Engineer: The target is the carrier domain-containing protein from Streptomyces, and the binder is a nanobody.

Target sequence: MTSSTTTSTQTIEAEIRSCLTERFGVDSSSLESGVTFEGLELDSLALVELSDVLQESIGVTIADDDLNAEQTIGEAAALLLAKVHETEPTEQRS

Starting nanobody, the first reference: QVQLVESGGGLVQAGGSLRLSCAASGSIADFNIGGWYRQAPGKQRELVAAILASGGPVYADSVKGRFTISRDNAKNTVYLQMNSLKPGDTAVYYCNLRRLVGGGAENYWGQGTQVTVSS

The predicted pose of the binder on its target:
């Protein structure tokens, strides 16, 4: 497939980049799609904080181990996009 | 609780347009994600478009460039503008609002509106 599903991830990538620049002070010139969170020097505490901010801003549940230092921004965006696609959450309404 | 009412579906010729509306009975301002899903006979329900709390849209690849999602918090309504419709877009379209609550998410669904695209 020459055209990928990455168009949908662009919105979520932009949310991640905005959070990194506005909340973590990361220079926007450092935020190419191939950079890892480790490459941005985010430690495990920063990743927990990033997860909390993104959970609120995007509106999906992010588990403790969903984000890790070895992921790129693009990989994290793809994971979060899959959560946006979910239609059957664990909490049920009767 | 919030009630969702879809409208705007119907029969349309290929290449035509429809605008779907999802009117909520209460405020949608605290909902994190609004979206449209569709289900054709014999297929699983699939995401068509979603709009994040930030206002950022997400689209399925099959509809990108043809469909536009938007939300109007003042009118408590989520819209889906569907252009350049194809027979493959024929389905029941469902509105969904999703809100985070402690430890999970609440989902609210409409009853669905039929969209039929003829050649």
């Amino acid at each position: 497939m020459t055209s990928s599903t990455t168009t949908s991830t662009q919105t979520i990538e932009a949310e991640i980049r905005s959070c990194l620049t506005e909340r973590f002070g990361v220079d926007s010139s450092s935020l190419e799609s191939g950079v890892t969170f480790e490459g941005l020097e985010l430690d495990s505490l920063a990743l927990v904080e990033l997860s909390d901010v993104l959970q609120e801003s995007i509106g999906v549940t992010i588990a403790d181990d969903d984000l890790n230092a070895e992921q790129t921004i693009g990989e994290a965006a793809a994971l979060l996009l899959a959560k946006v696609h979910e239609t059957e959450p664990t909490e049920q309404r009767s | 609780q919030v009630q969702l009412v879809e409208s705007g579906g119907g029969l349309v010729q290929a290449g035509g347009s429809l605008r779907l509306s999802c009117a909520a009975s209460g405020s949608i301002a605290d909902f994190n994600i609004g979206g449209w899903y569709r289900q054709a006979p014999g297929k699983q329900r699939e995401l068509v478009a979603a709009i994040l709390a930030s206002g950022g849209p997400v689209y399925a690849d099959s509809v990108k460039g043809r469909f536009t999602i938007s939300r109007d918090n003042a009118k408590n309504t989520v819209y889906l503008q569907m252009n350049s419709l194809k027979p493959g877009d024929t389905a029941v379209y469902y509105c969904n609002l999703r809100r985070l609550v402690g430890g999970g998410a609440e989902n609210y669904w409409g009853q669905g509106t039929q969209v039929t695209v003829s050649s």

Structures and effects alike are computed, not measured: each effect comes from comparing the interface scores that a structure prediction model gives. The first candidate carries G56Y, in CDR2. How does it compare with the reference?

Analyst: It is far inferior by the score, so the reference stays. G56 sits close to the target's T11 but makes only marginal contact. With tyrosine there, the model settles on no reliable placement, so no new contacts can be read. A likely reason is size: glycine has no side chain, and tyrosine brings a large one.

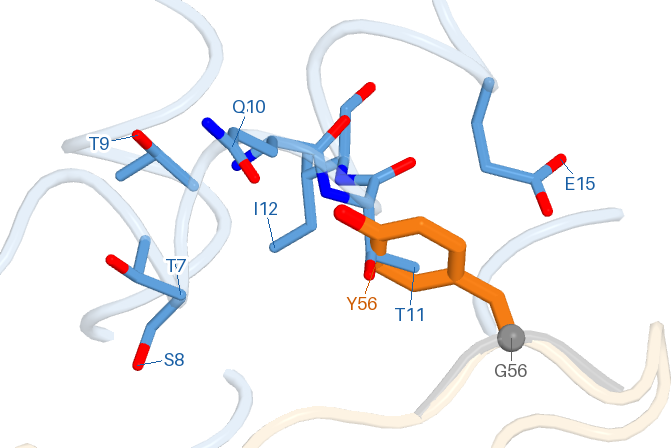
G56Y in close-up, with the old side chain in gray, the new one in orange and target residues in blue, including T11 and E15. These views use one predicted model apiece and draw its polar contacts as dashes; the description keeps to bonds found in a majority of the models.

Engineer: Next is L52F, also in CDR2. What happens when this leucine becomes phenylalanine?

Analyst: The change is predicted to be strongly deleterious, and L52 is kept. In the reference, L52 lies against the target's E15 and I58. The phenylalanine version has no trustworthy pose. Both residues are hydrophobic, so greasiness alone doesn't separate them; the bulkier aromatic ring may simply not fit.

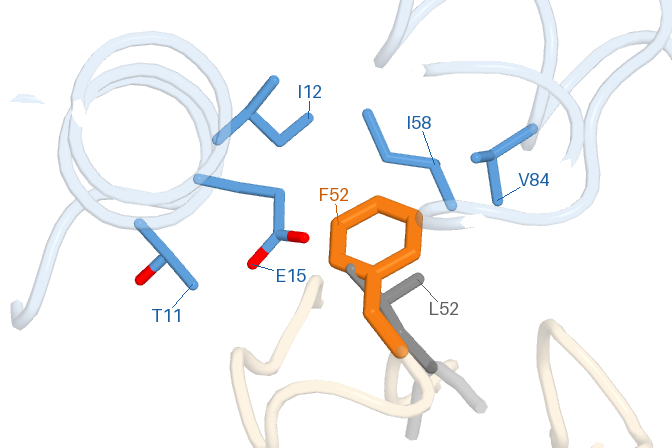
L52F in close-up, with target residues including E15, I58 and V84.

Engineer: The next candidate pairs N32Y in CDR1 with Y108D in CDR3. How do they do together?

Analyst: Computed binding goes down sharply, and neither change is carried forward. N32 rests on the target's G59, while Y108 touches its R93. The model gives no dependable placement for the pair, and the result alone can't say which change is at fault.

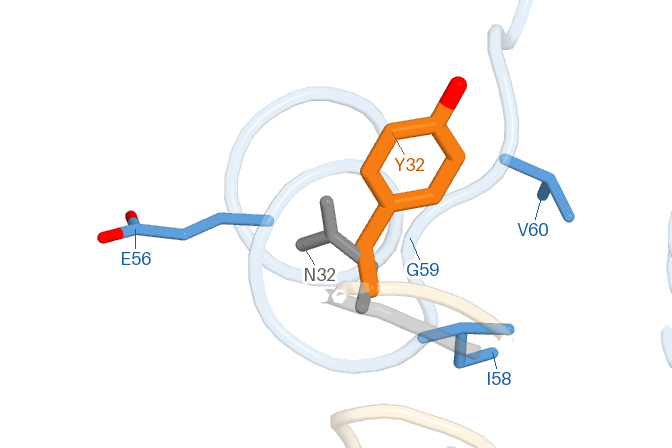
N32Y in close-up, with the target's E56, I58, G59 and V60.

Engineer: Back in CDR2, this candidate has V58Y. What does tyrosine do there?

Analyst: It is predicted to be very harmful, so V58 remains. The valine lightly brushes the target's S8, T11 and L81. The tyrosine variant has no reliable pose. Tyrosine is much larger than valine and carries a polar hydroxyl, and its bulk is the likelier problem.

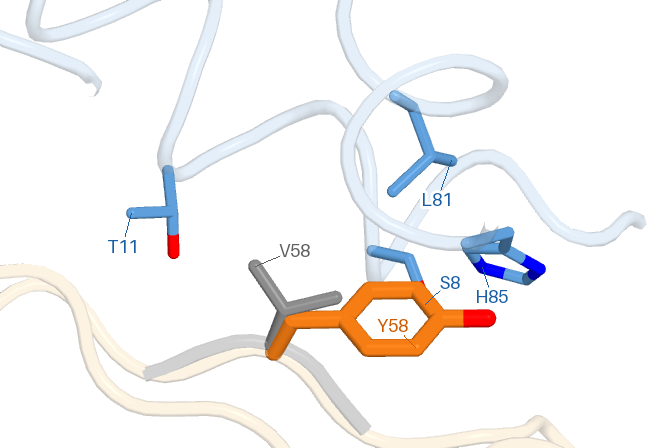
V58Y in close-up, with the target's S8, T11, L81 and H85.

Engineer: What about a smaller step at the same position, V58L?

Analyst: This one is predicted to be neutral, so the reference is unchanged. L58 makes fuller contact with the target's S8, T11, I12 and V84, and the binder shifts slightly, bringing R98 against V84 as well. The extra contact earns no predicted gain, and the contacts don't explain why. Leucine is only a little larger than valine, which may be why it is tolerated.

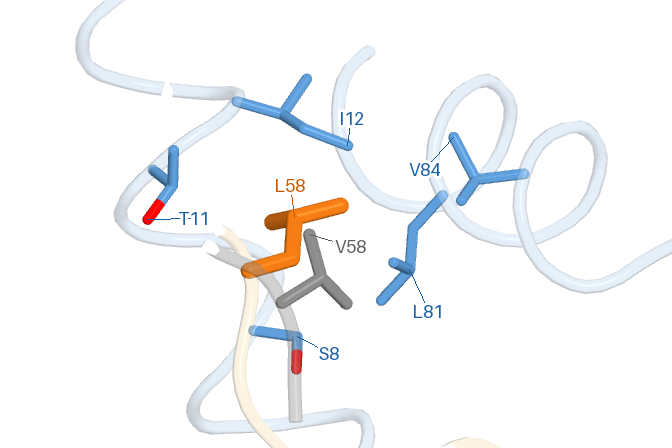
V58L in close-up, with target residues including S8, T11, I12 and V84.

Engineer: Y108 returns on its own as Y108L, in CDR3. Does losing the tyrosine matter?

Analyst: Hardly: the change is predicted to be harmless, but it brings no gain and isn't kept. Y108 packs against the target's R93, and L108 holds no lasting contact with the target. That suggests the R93 contact contributes little to the prediction.

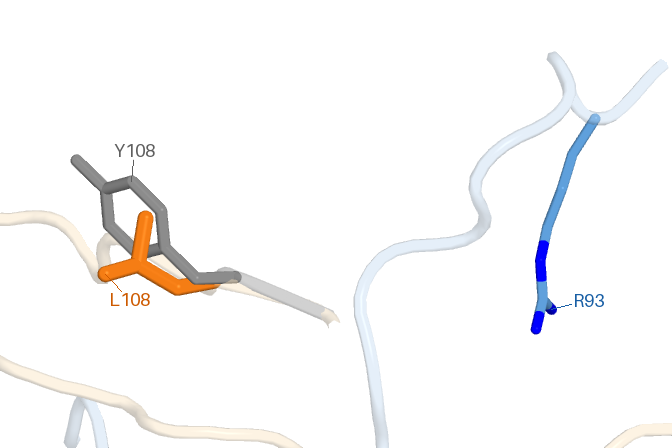
Y108L in close-up, with the target's R93.

Engineer: Now two CDR3 changes together, R98W and Y108Q. What is the effect?

Analyst: The candidate is far inferior by the score, and the reference holds. The side chain of R98 hydrogen-bonds to the backbone of the target's V84 and E86; Y108 touches R93. No dependable pose emerges for the variant. Losing arginine's long, charged side chain is a plausible cause, but the pairing leaves that unproven.

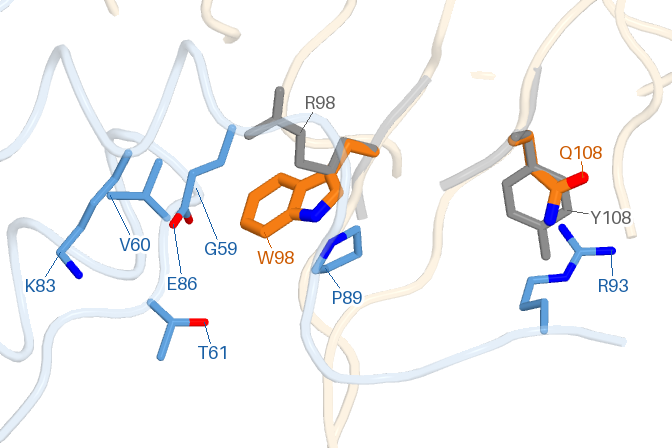
R98W and Y108Q in close-up, with target residues including K83, E86 and R93.

Engineer: R98 changes again, this time to histidine, alongside A53V in CDR2. Is R98H with A53V any easier to accommodate?

Analyst: No, the pair is predicted to be strongly deleterious and is dropped. A53 only grazes the target's S57, whereas R98 has its hydrogen bonds to the backbone of V84 and E86. Again the model finds no confident placement. Histidine is shorter than arginine and may not replace those bonds, though A53V could share the blame.

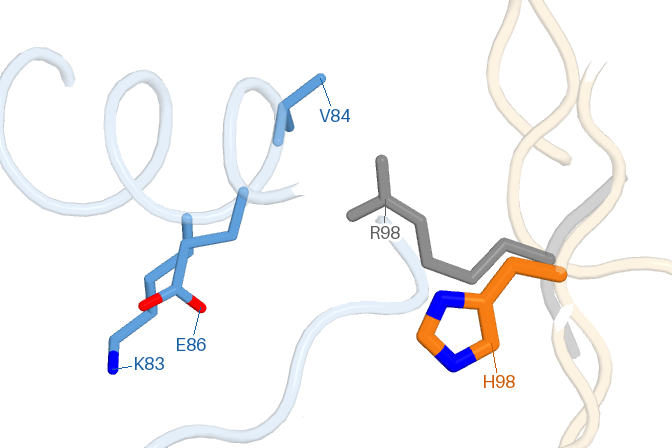
R98H in close-up, with the target's K83, V84 and E86.

Engineer: Here is N32Y alone, without any change at Y108. Does it behave differently?

Analyst: It is still very harmful by prediction, so N32 stays. This isolates the CDR1 change: N32Y is enough to spoil the computed interface without Y108D. N32 sits on the target's G59, and a much larger tyrosine may be too bulky there. With no reliable pose, that remains an inference.

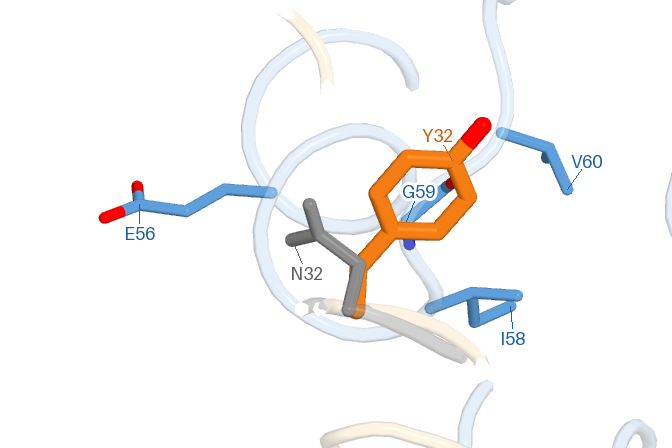
N32Y as a single change in close-up, with the target's E56, I58, G59 and V60.

Engineer: G56 comes up again, now as G56L. What does leucine do in place of glycine?

Analyst: Computed binding goes down plainly, though less severely than with G56Y, and the glycine is retained. The slight contact with the target's T11 gives way to a variant with no trustworthy pose. Leucine and tyrosine differ in chemistry but both add bulk, which points towards limited room here.

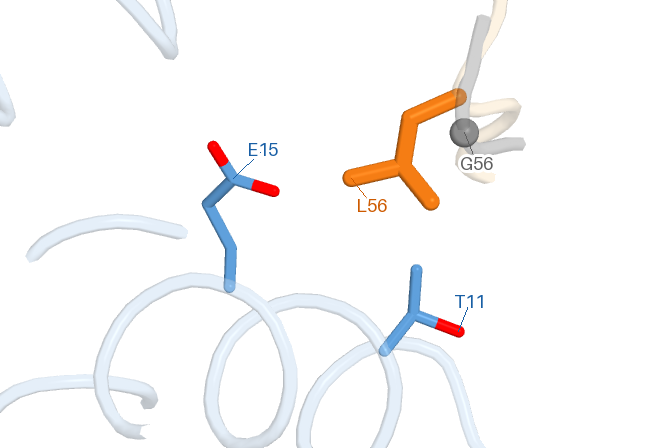
G56L in close-up, with the target's T11 and E15.

Engineer: The next change is N107Y, near the end of CDR3. How does an aromatic residue fare there?

Analyst: It is far superior by the score and becomes the new reference. N107 packs only on the target's P89, while Y107 spreads over T87, E88 and P89. The binder also shifts: A53 now packs on S57 and bonds backbone to backbone with I58, and S54 does the same with S57. Tyrosine's larger surface probably helps, alongside the resettled CDR2.

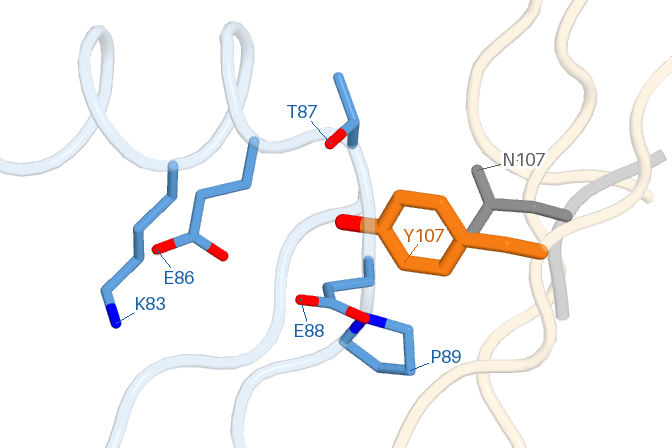
N107Y in close-up, with target residues including T87, E88 and P89.

Engineer: With Y107 in the reference, what does Y107G do?

Analyst: It is plainly inferior by the score, so Y107 stays. G107 has no steady contact with the target, giving up T87, E88 and P89. L100 gains contact with E56, but S54 no longer packs on S57, and W109 loses its hydrogen bond to the backbone of T87. The missing side chain is the simplest explanation.

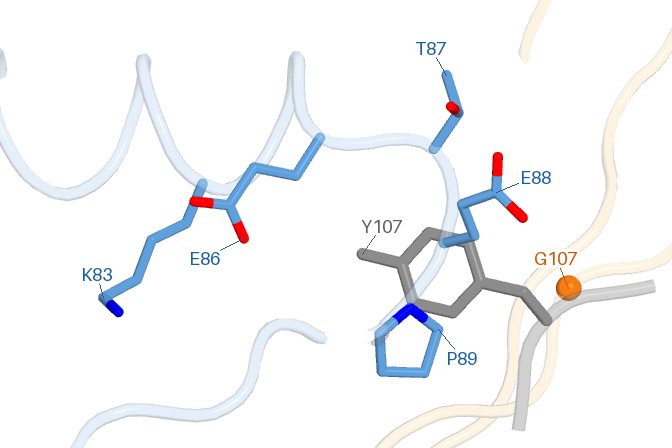
Y107G in close-up, with target residues including T87, E88 and P89.

Engineer: Two CDR2 changes come next, S54D and G56S. Where does this pair lead?

Analyst: To a strongly deleterious prediction and a different binding pose; the reference is unchanged. S54 had hydrogen-bonded to the target's E15 and paired with S57. D54 instead lies by E22 and R23, and S56 hydrogen-bonds to R23. Aspartate's negative charge would suit E15 poorly, which may help explain the move, but the two changes can't be separated.

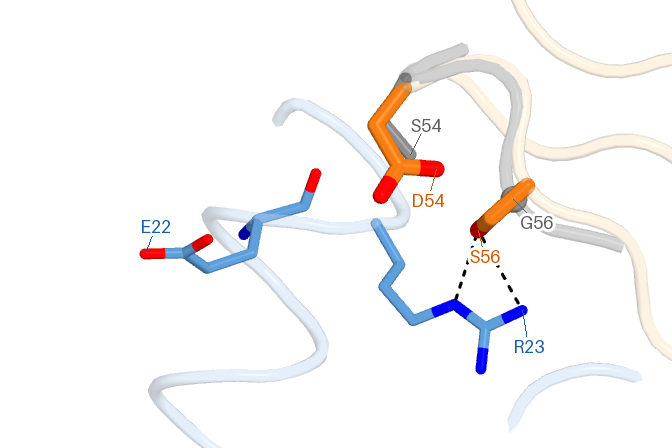
S54D and G56S in close-up, with the target's E22 and R23.

Engineer: This candidate combines L100V with Y107N, both in CDR3, so position 107 returns to its original asparagine. What is the result?

Analyst: The pair is predicted to be plainly harmful, and both residues stay as they were. V100 keeps contact with the target's Q55, G59 and V60 and adds E56, but N107 holds nothing steadily. The pose shifts, so N32 gains contacts at E56, S57 and I58 while L52 and A53 lose theirs with I58. Losing the tyrosine's surface is the likelier cause, although L100V is never tested alone.

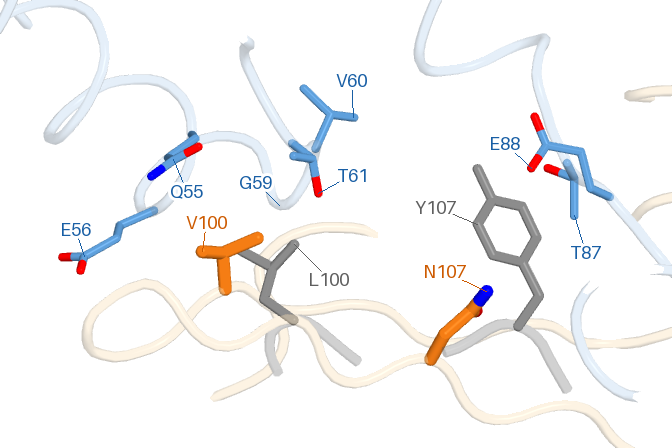
L100V and Y107N in close-up, with target residues including Q55, G59, V60 and T87.

Engineer: Now A105V and Y107E, again both in CDR3. Can glutamate serve at 107?

Analyst: Not in this pair, which is far inferior by the score and goes no further. E107 still touches the target's T87 and E88 and hydrogen-bonds to the backbone of E88, but it no longer reaches P89. It also places a negative charge near the like-charged E88, a probable penalty. V105 makes only a faint contact with T61, and its share of the loss is unknown.

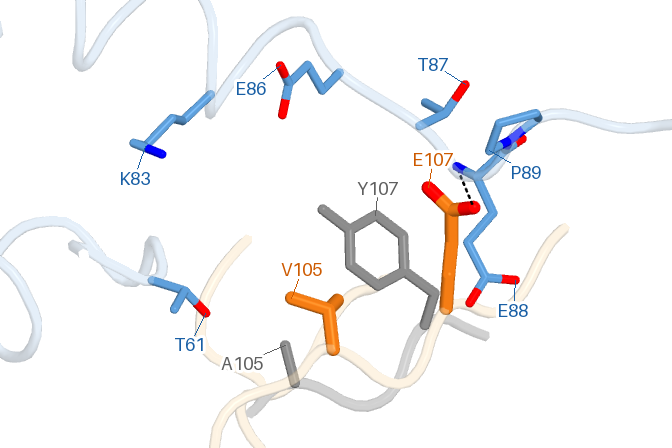
Y107E and A105V in close-up, with target residues including T61, T87, E88 and P89.

Engineer: L52 is changed to another aromatic, L52Y. How does the newer reference take it?

Analyst: Badly: it is predicted to be very harmful, and L52 remains. The leucine packs on the target's I58, and the tyrosine version has no reliable pose. As with L52F, a large ring seems a poor replacement for leucine here.

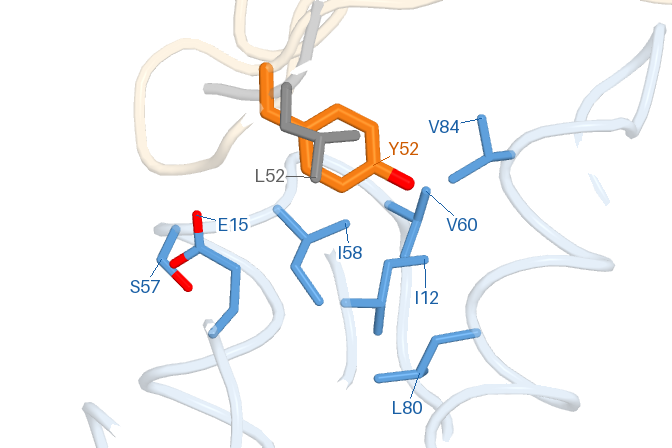
L52Y in close-up, with target residues including E15, S57, I58 and V84.

Engineer: The next pair keeps position 52 aliphatic: L52I with S54D. What happens?

Analyst: Computed binding again falls sharply, and neither change is adopted. L52 touches the target's I58, and S54 bonds to E15 and S57. The variant has no confident placement. An acid facing E15 is a reasonable suspect, but this pair can't clear L52I.

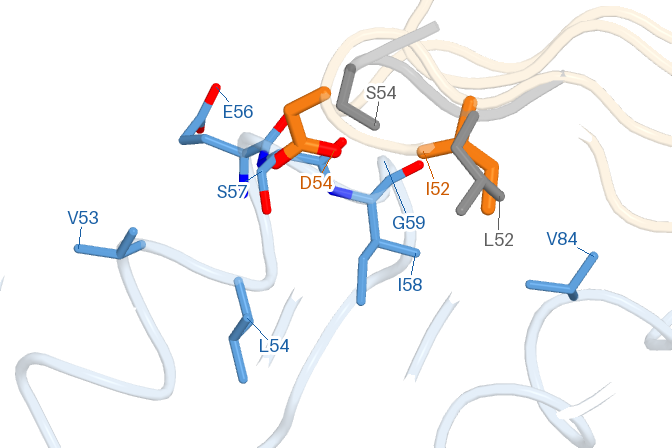
L52I and S54D in close-up, with target residues including S57, I58 and V84.

Engineer: L52I reappears, this time with P57L in CDR2. Does the new partner change the picture?

Analyst: Yes, the pair is plainly superior by the score and becomes the reference. I52 packs on the target's E15 and I58, and L57 keeps the backbone hydrogen bond to T11 that P57 made. Y59 gains a backbone bond to S8 and A53 packs on I58, though S54 and W109 each lose a contact. Isoleucine matches leucine in size and greasiness, which may be why it fits. Credit belongs to the pair.

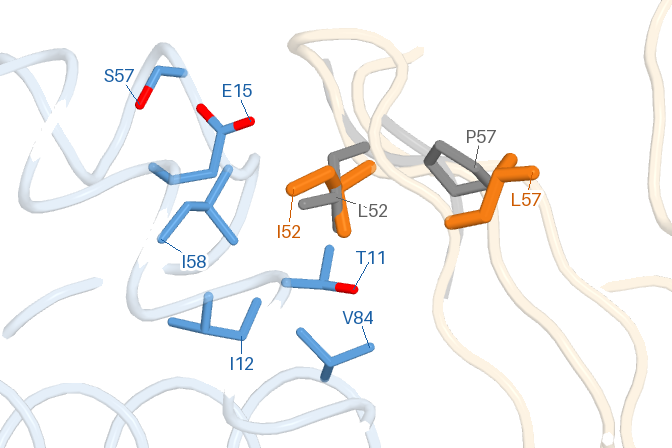
L52I and P57L in close-up, with target residues including T11, E15 and I58.

Engineer: And in CDR1, I33L together with G34P?

Analyst: This pair is predicted to be plainly beneficial and is carried forward. I33 packs on the target's I58 and G59; L33 packs on G59 and V84. Position 34 touches nothing on the target before or after. L47 gains V84, S54 regains S57, and G104 gains a backbone hydrogen bond to T61, while Y37 loses its bond to the backbone of E86. Leucine keeps position 33 hydrophobic, but the gain can't be assigned to either change.

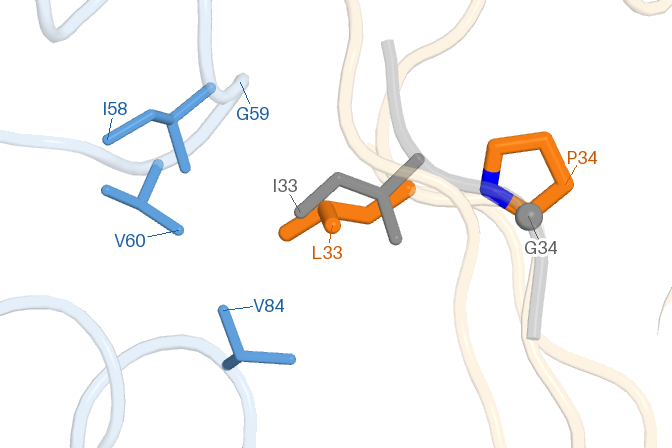
I33L and G34P in close-up, with target residues including I58, G59 and V84.

Engineer: So which design finishes best overall?

Analyst: The last reference, which carries I33L, G34P, L52I, P57L and N107Y. It is predicted to be far superior to the start, with a confident modelled interface.

Final sequence: QVQLVESGGGLVQAGGSLRLSCAASGSIADFNLPGWYRQAPGKQRELVAAIIASGGLVYADSVKGRFTISRDNAKNTVYLQMNSLKPGDTAVYYCNLRRLVGGGAEYYWGQGTQVTVSS

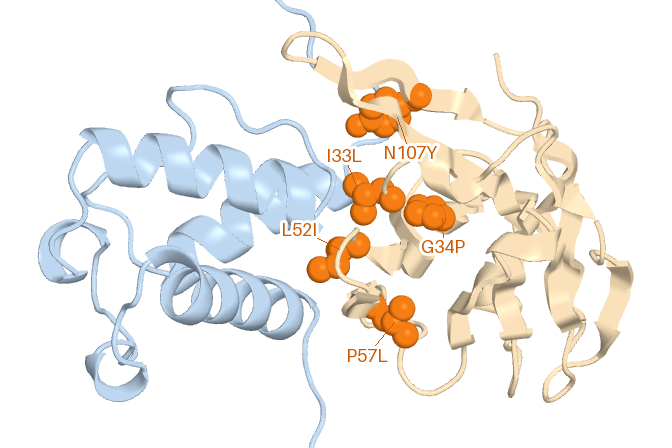
The whole final complex, with the target in pale blue, the binder in pale orange and the changed side chains as orange spheres.

Engineer: What does this target want from a binder?

Analyst: The predictions favor a broad aromatic at 107, where tyrosine covers T87, E88 and P89. Glycine is worse there, and asparagine and glutamate also lose out, though each of those came with a second change. Near E88, an added negative charge looks unwise.

Positions 33 and 52 favor medium-sized aliphatic side chains against G59, V84, I58 and E15. At 52, both aromatics tried are strongly disfavored. L100 also offers a hydrophobic contact to Q55, G59 and V60, but its replacement was tested only in a pair.

The predictions also favor keeping N32 and G56 small, and R98 as arginine for its hydrogen bonds to the target's backbone. The evidence on R98 comes only from pairs. S54 suits E15 and S57; aspartate there fails in both pairs that contain it. V58 tolerates leucine but not tyrosine, and Y108 can become leucine at little predicted cost. Whether any of these designs really binds remains unknown.